The target is a GCN5-related N-acetyltransferase from Verrucomicrobiota, possibly just one domain of the protein.

Target sequence: MSGSAQNCRAGSPHPAVAPNTAESGALALQDAASSREGIFSIEPAQPQDGASIGELLGAAGLPHEDFAPHLNRFLVARRGQQVIGAVGAEVIGEDALLRSLVVDLGARRAGLGEALVRRIENEAAGWGVQRWWLLTTTAEEFFRKRGFRVTPRNEAPAGIAATAEFRGLCPSMAACLSRERRSA

The site includes a strand running from G38 to I42, the residues just before it from S34 to E37, and a mostly helical stretch from G106 to R119. The binder is a 67-residue minibinder.

Starting design: NNGGRRIFYAPAKDEKGRSRVYEIEFKGKTVTLYSIQSKTTTNLTSPDFDESKLTVSDQKVYDFLRQ

Computed backbone of the complex, before any changes:
């Protein structure tokens, strides 16, 4: 079981001492780090990432034809030029549906799923999100360890309940989990 | 790109061979190392930084950053 696969788819380096010196040293370390095997970044998705995200979702057996309208709330993980993971949100008021968490099989053991969830929660503070919702058939334990609680689906706000995942794209047996935004 | 804030992720193994992932943040003069699994932060540029207190996996990432 992987905490990084599927949602059911609702259907300084030492050099940082002086400003100029630290900036130059940090840039050199950033360049060196980004070129090394195993190093990855997590960044907001760009429109051109849609194809790669779709490929990851499809390879994981997840729906991959409905996420494009939501790409402005997706993050991607990159190793070199390759997208090796993704996560997205649908934001409705102060609530967000966490969706499309996927990790390339070759990256699964690096804790990438944890990093992606951490990053989208951090980004979501700027989006006004106060509470997270998700549906899952396979990752309940992964999310419970990260402070999510099993929550009756009928407690989901109307906007979350209206999402495609809640309306039927996820199996009726999928667990609904929720969590309040963590304090800083 | 976050206005001079840059974040990278480095995998490492702990003393028991378990996978760890570190978030490395470069912000201004500050570089911090955050262990995602242990939820601990080390400020590598603090005057109080003490290399002898690094865990095995912390040390591997620190050594990587120093070359």
């Amino acid at each position: 079981m992987s905490g990084s696969a599927q949602n059911c788819r609702a259907g300084s380096p030492h050099p940082a001492v002086a400003p100029n010196t630290a900036e130059s040293g940090a840039l050199a370390l950033q360049d060196a780090a980004s070129s090394r095997e195993g190093i990855f970044s997590i960044e907001p998705a760009q429109p051109q990432d849609g194809a790669s995200i779709g490929e990851l979702l499809g390879a994981a057996g997840l729906p991959h034809e409905d996420f494009a309208p939501h790409l402005n709330r997706f993050l991607v993980a990159r190793r070199g030029q390759q997208v090796i993971g993704a996560v997205g949100a649908e934001v409705i008021g102060e609530d967000a549906l966490l969706r499309s968490l996927v990790v390339d099989l070759g990256a699964r053991r690096a804790g990438l799923g944890e990093a992606l969830v951490r990053r989208i929660e951090n980004e979501a503070a700027g989006w006004g999100v106060q509470r997270w919702w998700l549906l899952t058939t396979t990752a309940e334990e992964f999310f419970r360890k990260r402070g999510f609680r099993v929550t009756p689906r009928n407690e989901a706000p109307a906007g979350i309940a209206a999402t495609a995942e809640f309306r039927g794209l996820c199996p009726s047996m999928a667990a609904c989990l929720s969590r309040e935004r963590r304090s800083a | 790109n976050n206005g001079g804030r840059r974040i990278f992720y480095a995998p490492a193994k702990d003393e028991k061979g378990r996978s760890r992932v570190y978030e490395i943040e470069f912000k201004g003069k500050t570089v911090t190392l955050y262990s995602i699994q242990s939820k601990t932060t080390t400020n590598l540029t603090s005057p109080d930084f003490d290399e002898s207190k690094l865990t095995v996996s912390d040390q591997k990432v620190y050594d990587f950053l120093r070359q």

All structures and binding changes here are computational predictions, and none has been observed experimentally.

At the start, binder Y9 pairs its backbone with target F40, and binder F8 and F64 lie against target I39. Binder E23, Y34 and I36 meet the target helix around E114 to R118. Each round alters the working design, meaning the best so far, and is judged against it.

Q: What happens with F8R and F26R in the binder's first and second strands?

A: The variant is inferior by the score. F8 lies against target Q30, S34 and I39, whereas R8 keeps only I39. F26 covers target A26, L29 and Q30, but R26 finds no lasting partner, and the binder shifts. Losing nonpolar contact may be the cost, though neither replacement can be singled out.

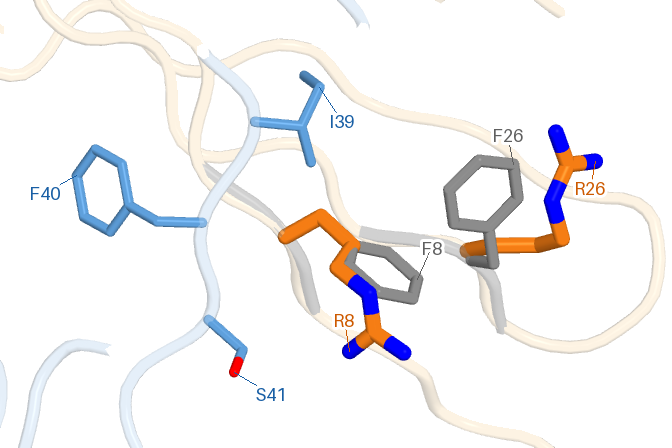
F8R and F26R near target I39, F40 and S41, with the old binder overlaid on the new pose; close-ups show old side chains gray, new ones orange and target residues blue. In every panel, a dashed line is a polar contact in that particular model; some don't hold up in repeat predictions, and the text doesn't count them.

Q: How do A10F and P11R fare in the binder's first strand?

A: By the model, this pair is more likely to bind. A10 only grazes target I39, while F10 rests on G38 and I39. P11 leans on target G38; R11 forms a backbone hydrogen bond with it and reaches A107 and A110, despite the like charge of R79 nearby. Proline lacks an amide hydrogen, so removing it plausibly extends the strand pairing. The pose shifts, and binder K13 and K60 engage target E37. Both replacements enter the working design and share the credit.

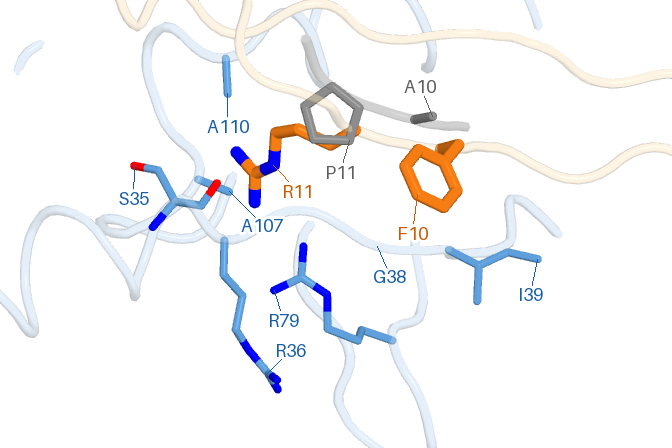
P11R and A10F among target S35, G38, I39, R79, A107 and A110.

Q: What does Y9Q do in that same strand?

A: It is far inferior by the score. Besides pairing with the target backbone, Y9 nestles against target F40, S41, I42 and A115. With Q9, the model cannot place the binder reliably. Glutamine could make the same backbone bond, so the missing ring is the likelier problem.

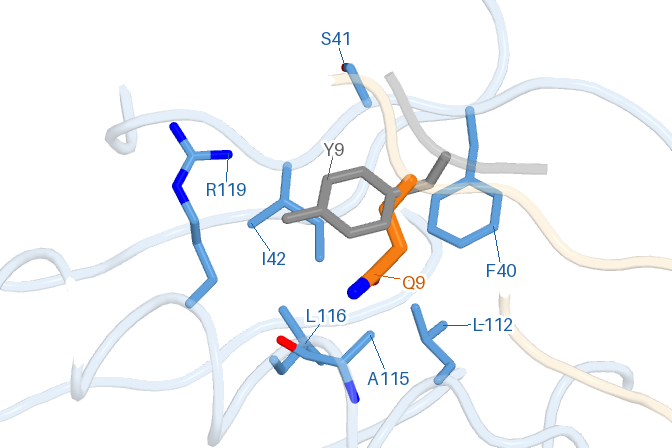
Y9Q laid onto the earlier pose, near target F40, I42, A115 and R119.

Q: And F64L, in the binder's helix?

A: The model makes binding much less likely. F64 sits against target I39, but L64 meets L29 instead. As the pose moves, binder F10, R11 and K13 lose their respective contacts with target G38, A107 and E37. Shape appears to matter here, since leucine is also hydrophobic.

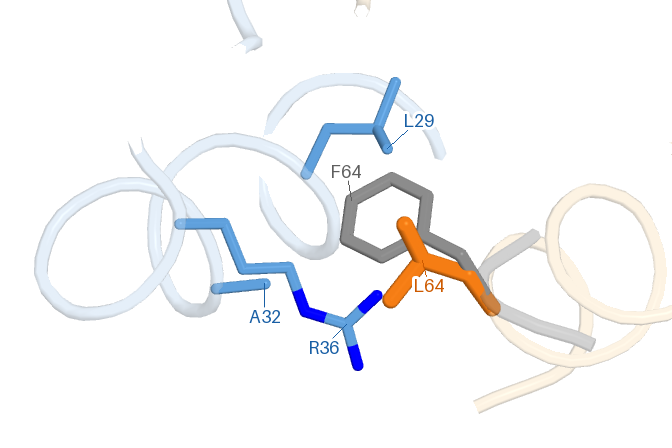
F64L near target L29, A32 and R36, with the old binder overlaid on the new pose.

Q: What comes of F8L in the first strand with I36P in a binder loop?

A: The score rates the pair far inferior. Beforehand, F8 touches target I39 and I36 lies on target E114 and A115; afterward, no trustworthy pose emerges. Proline might distort the loop, but its effect cannot be separated from the leucine's.

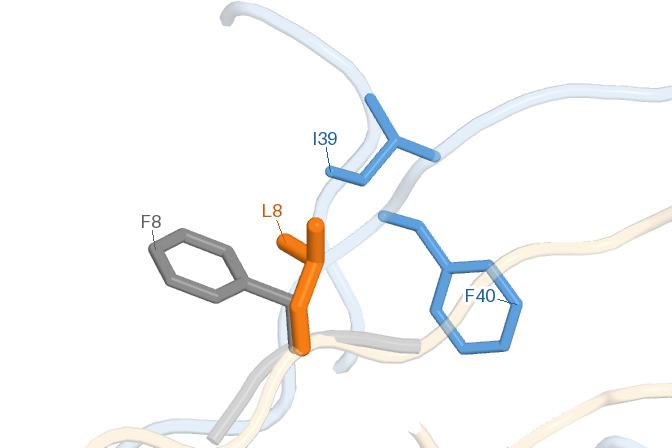
F8L laid onto the earlier pose, beside target I39 and F40.

Q: How does Y34H fare in the binder's third strand?

A: This design is much less likely to bind, by the model. Y34 lies against target R118, while H34 holds no consistent contact and binder I36 picks up R118 instead. The smaller, more polar ring probably covers the long arginine side chain poorly.

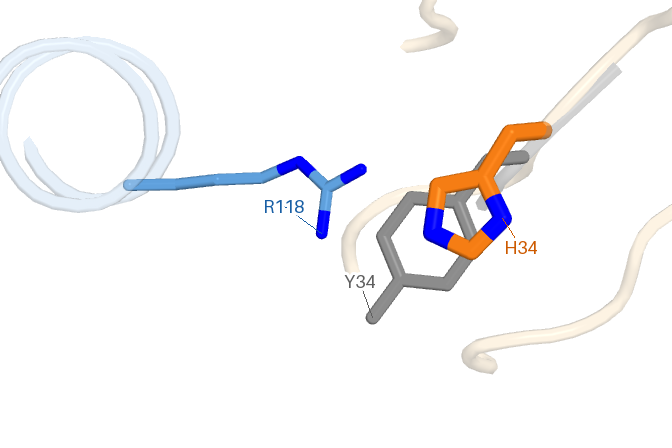
Y34H beside target R118.

Q: What if the binder takes Y9D and F64M together?

A: By the score, the result is far inferior. The replacements remove the ring that meets target F40 to I42 and A115, and the ring on target I39. No reliable pose remains. Aspartate seems ill suited to that largely nonpolar patch, although methionine may contribute too.

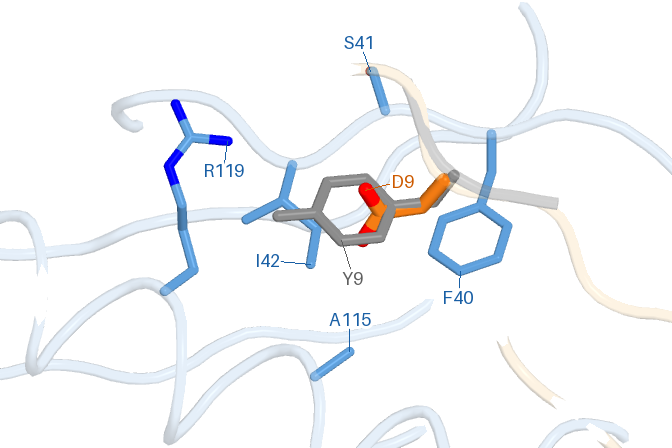
Y9D laid onto the earlier pose, near target F40, I42, A115 and R119.

Q: What follows from A12Q in the binder's first strand?

A: Binding becomes much less likely in the model. A12 just brushes target E37, and Q12 has no stable partner. The binder shifts: its Y9 gains target R119, but its F10, R11 and K13 lose contacts with target G38, A107 and E37. Perhaps the longer side chain prevents this end of the strand from settling.

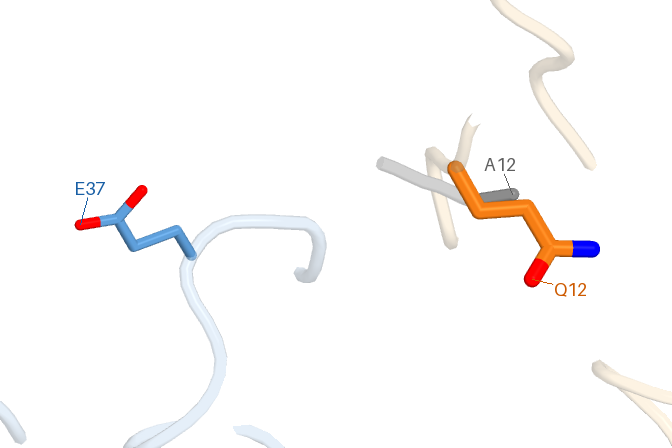
A12Q beside target E37.

Q: How does F64K do in the binder's helix?

A: It is far inferior by the score. Like phenylalanine, the lysine reaches target I39, though binder R11 loses target A107. These small differences hardly explain so large a drop. A flexible, charged chain may be a poor substitute for a broad nonpolar face.

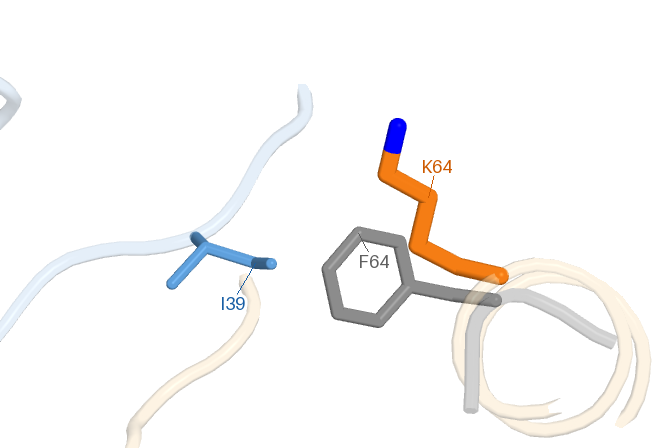
F64K beside target I39.

Q: What about F64H at the same position?

A: The model finds it much less likely to bind. H64 makes only glancing contact with target I39, and binder R11 again loses target A107. Taken with leucine and lysine, this suggests that the position needs a ring that is both large and hydrophobic.

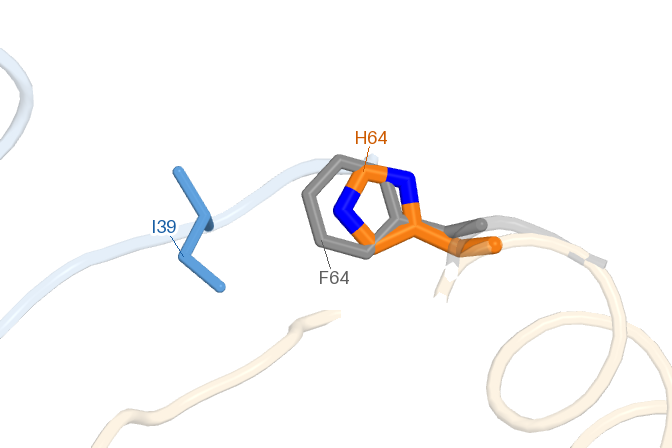
F64H beside target I39.

Q: What do F10H in the first strand and Q37Y in a binder loop bring?

A: Together they are far inferior by the score. H10 keeps phenylalanine's contacts with target G38 and I39 and adds a hydrogen bond to the G38 backbone. Binder Q37 skims target A110 and G111, but Y37 settles on nothing. In the shifted pose, binder R11 and K13 lose their backbone bonds to target G38 and E37, which may outweigh the gain.

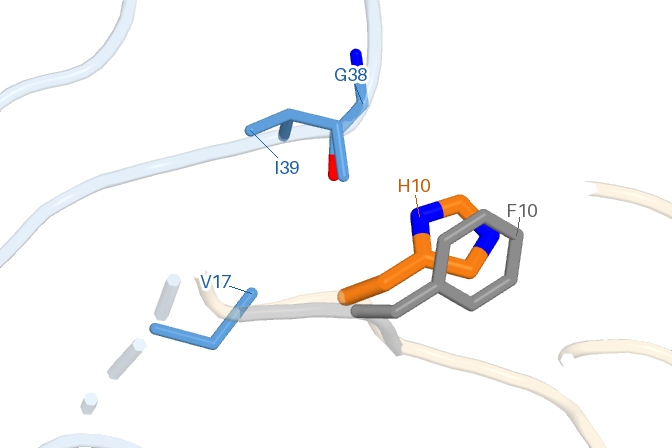
F10H near target V17, G38 and I39, with the old binder overlaid on the new pose.

Q: What happens with R11K and S19N in the binder's first two strands?

A: By the model, binding is much less likely. R11 pairs with target G38 and touches A107 and A110, while S19 also meets A110. The variant has no dependable pose, so the contacts cannot tell us which of these modest replacements matters.

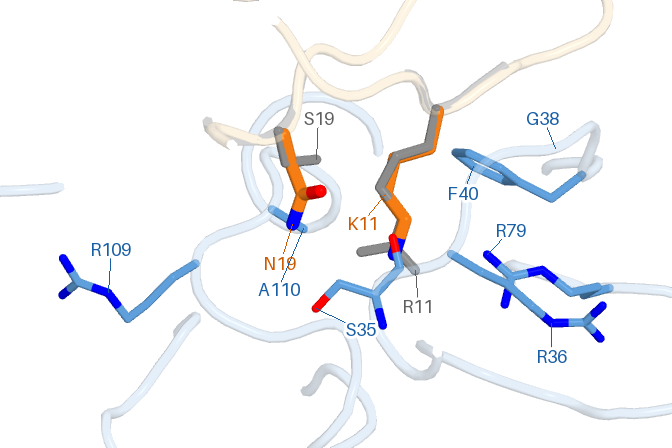
R11K and S19N laid onto the earlier pose, near target G38, R79, R109 and A110.

Q: How does F8T fare in the binder's first strand?

A: It is superior by the score. F8 rests on target I39, whereas T8 hydrogen-bonds to the backbone of target F40. Binder Y9 gains a hydrogen bond to target R119 but loses A115, and binder R11 loses A107. Threonine favors strands, and its hydroxyl plausibly reinforces the pairing. F8T joins the working design.

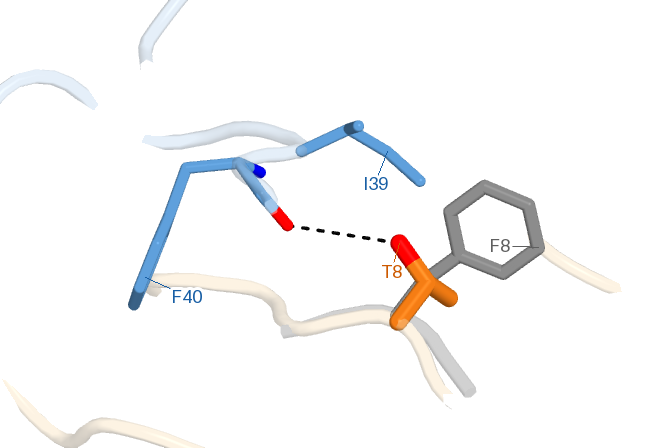
F8T beside target I39 and F40.

Q: What is the effect of E23K in the second strand with I36V in the binder loop?

A: The pair is much less likely to bind, according to the model. E23 forms a salt bridge with target R118, and I36 covers target E114 and A115. The variant cannot be positioned with any certainty. Lysine would turn attraction to R118 into repulsion, but the shorter valine may also cost something.

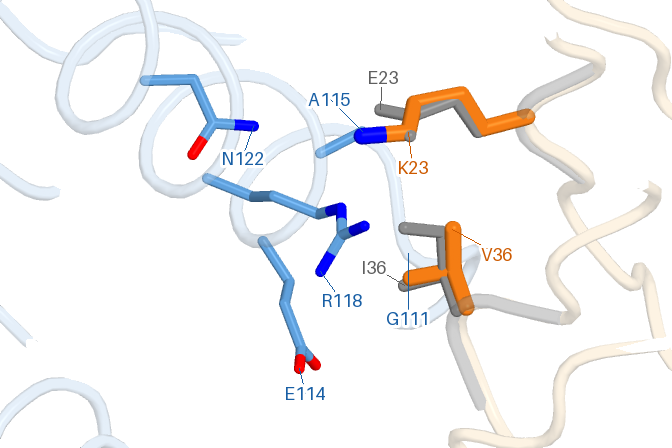
I36V and E23K laid onto the earlier pose, near target E114, A115 and R118.

Q: What if I36V is paired with binder F10M?

A: The score ranks this far inferior. V36 retains isoleucine's contacts with target E114 and A115, while M10 keeps target I39 but gives up G38. The pose changes, separating binder R11 from target S35 and binder K13 from target E37. The lost ring is a plausible cause, yet valine appears in the previous round too and cannot be cleared.

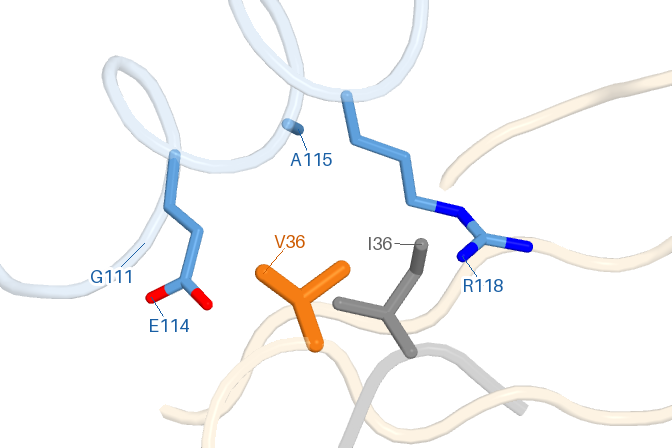
I36V among target G111, E114, A115 and R118.

Q: How do R11K and Y34M do in the binder's first and third strands?

A: The model makes them less likely to bind. R11 now hydrogen-bonds to the backbones of target S34 and G38 and touches S35; K11 keeps all this and adds G106 and F40. M34 meets target R118 as tyrosine does. Binder Y9 loses its bond to target R119, but otherwise the contacts offer little explanation.

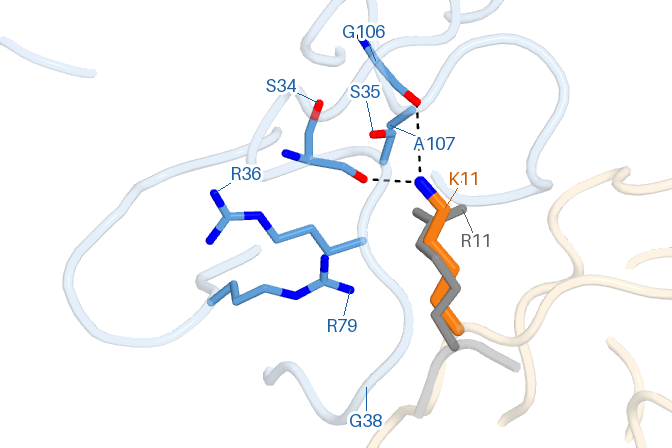
R11K among target S34, S35, G38, R79 and G106.

Q: And K60R, in the binder's helix?

A: It is inferior by the score. Both side chains lie against target E37 and form a salt bridge with it, so the contacts leave the difference unexplained.

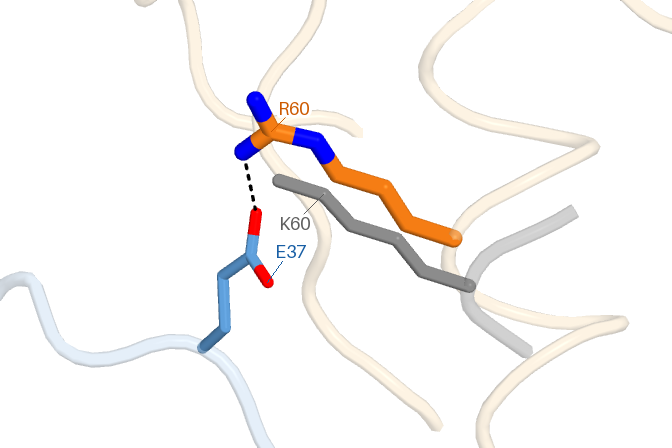
K60R beside target E37.

Q: What do V21I in the binder's second strand and D58E in its helix do?

A: This variant is more likely to bind, by the model. V21 touches target F40, A110 and G111, while I21 keeps F40 and G111 and exchanges A110 for L112. The extra carbon may fill this hydrophobic patch better. Neither D58 nor E58 holds a target contact, but the replacements are not tested apart. Both are carried forward.

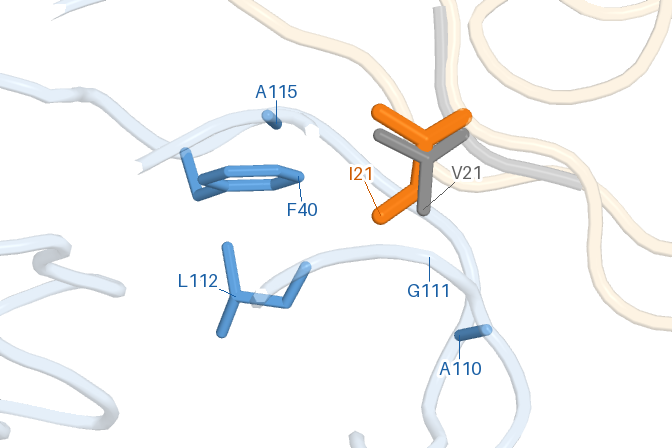
V21I among target F40, A110, G111, L112 and A115.

That working design, carrying F8T, A10F, P11R, V21I and D58E, is the best overall. It is far superior to the start by the score, and its interface is predicted with confidence.

Final design: NNGGRRITYFRAKDEKGRSRIYEIEFKGKTVTLYSIQSKTTTNLTSPDFDESKLTVSEQKVYDFLRQ

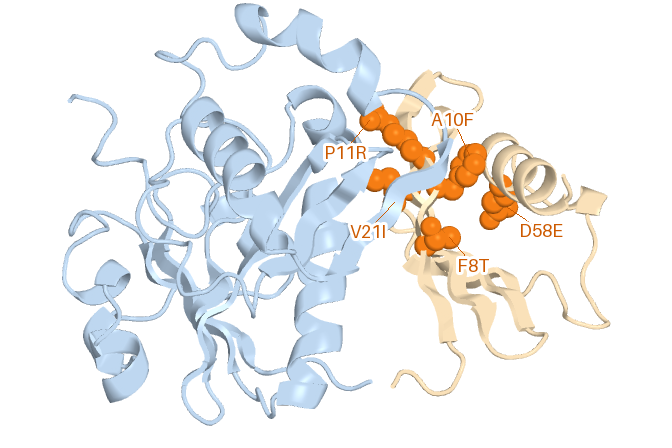
The whole final complex, with the target pale blue, the binder pale orange and side chains that differ from the start as orange spheres.

For this target, the predictions favor a binder strand paired along target G38 to F40. Binder position 8 suits threonine, whose hydroxyl can reach the target backbone, and position 9 suits tyrosine against target F40 to I42. Phenylalanine at 10 and arginine at 11 are favored as a pair, with a small alanine at 12. Binder K13 and K60 hold target E37, and binder F64 supplies a large hydrophobic ring against target I39.

Along the target helix, the favored design has binder I21 against F40 and L112, binder I36 on E114 and A115, and the binder's acidic E23 and aromatic Y34 at R118.

The predictions argue against glutamine at binder positions 9 or 12, histidine at 34, arginine at 60, and leucine, lysine or histidine at 64. Reversing the charge at 23 or altering 10, 11 or 36 also looks risky, though that evidence comes only from paired replacements.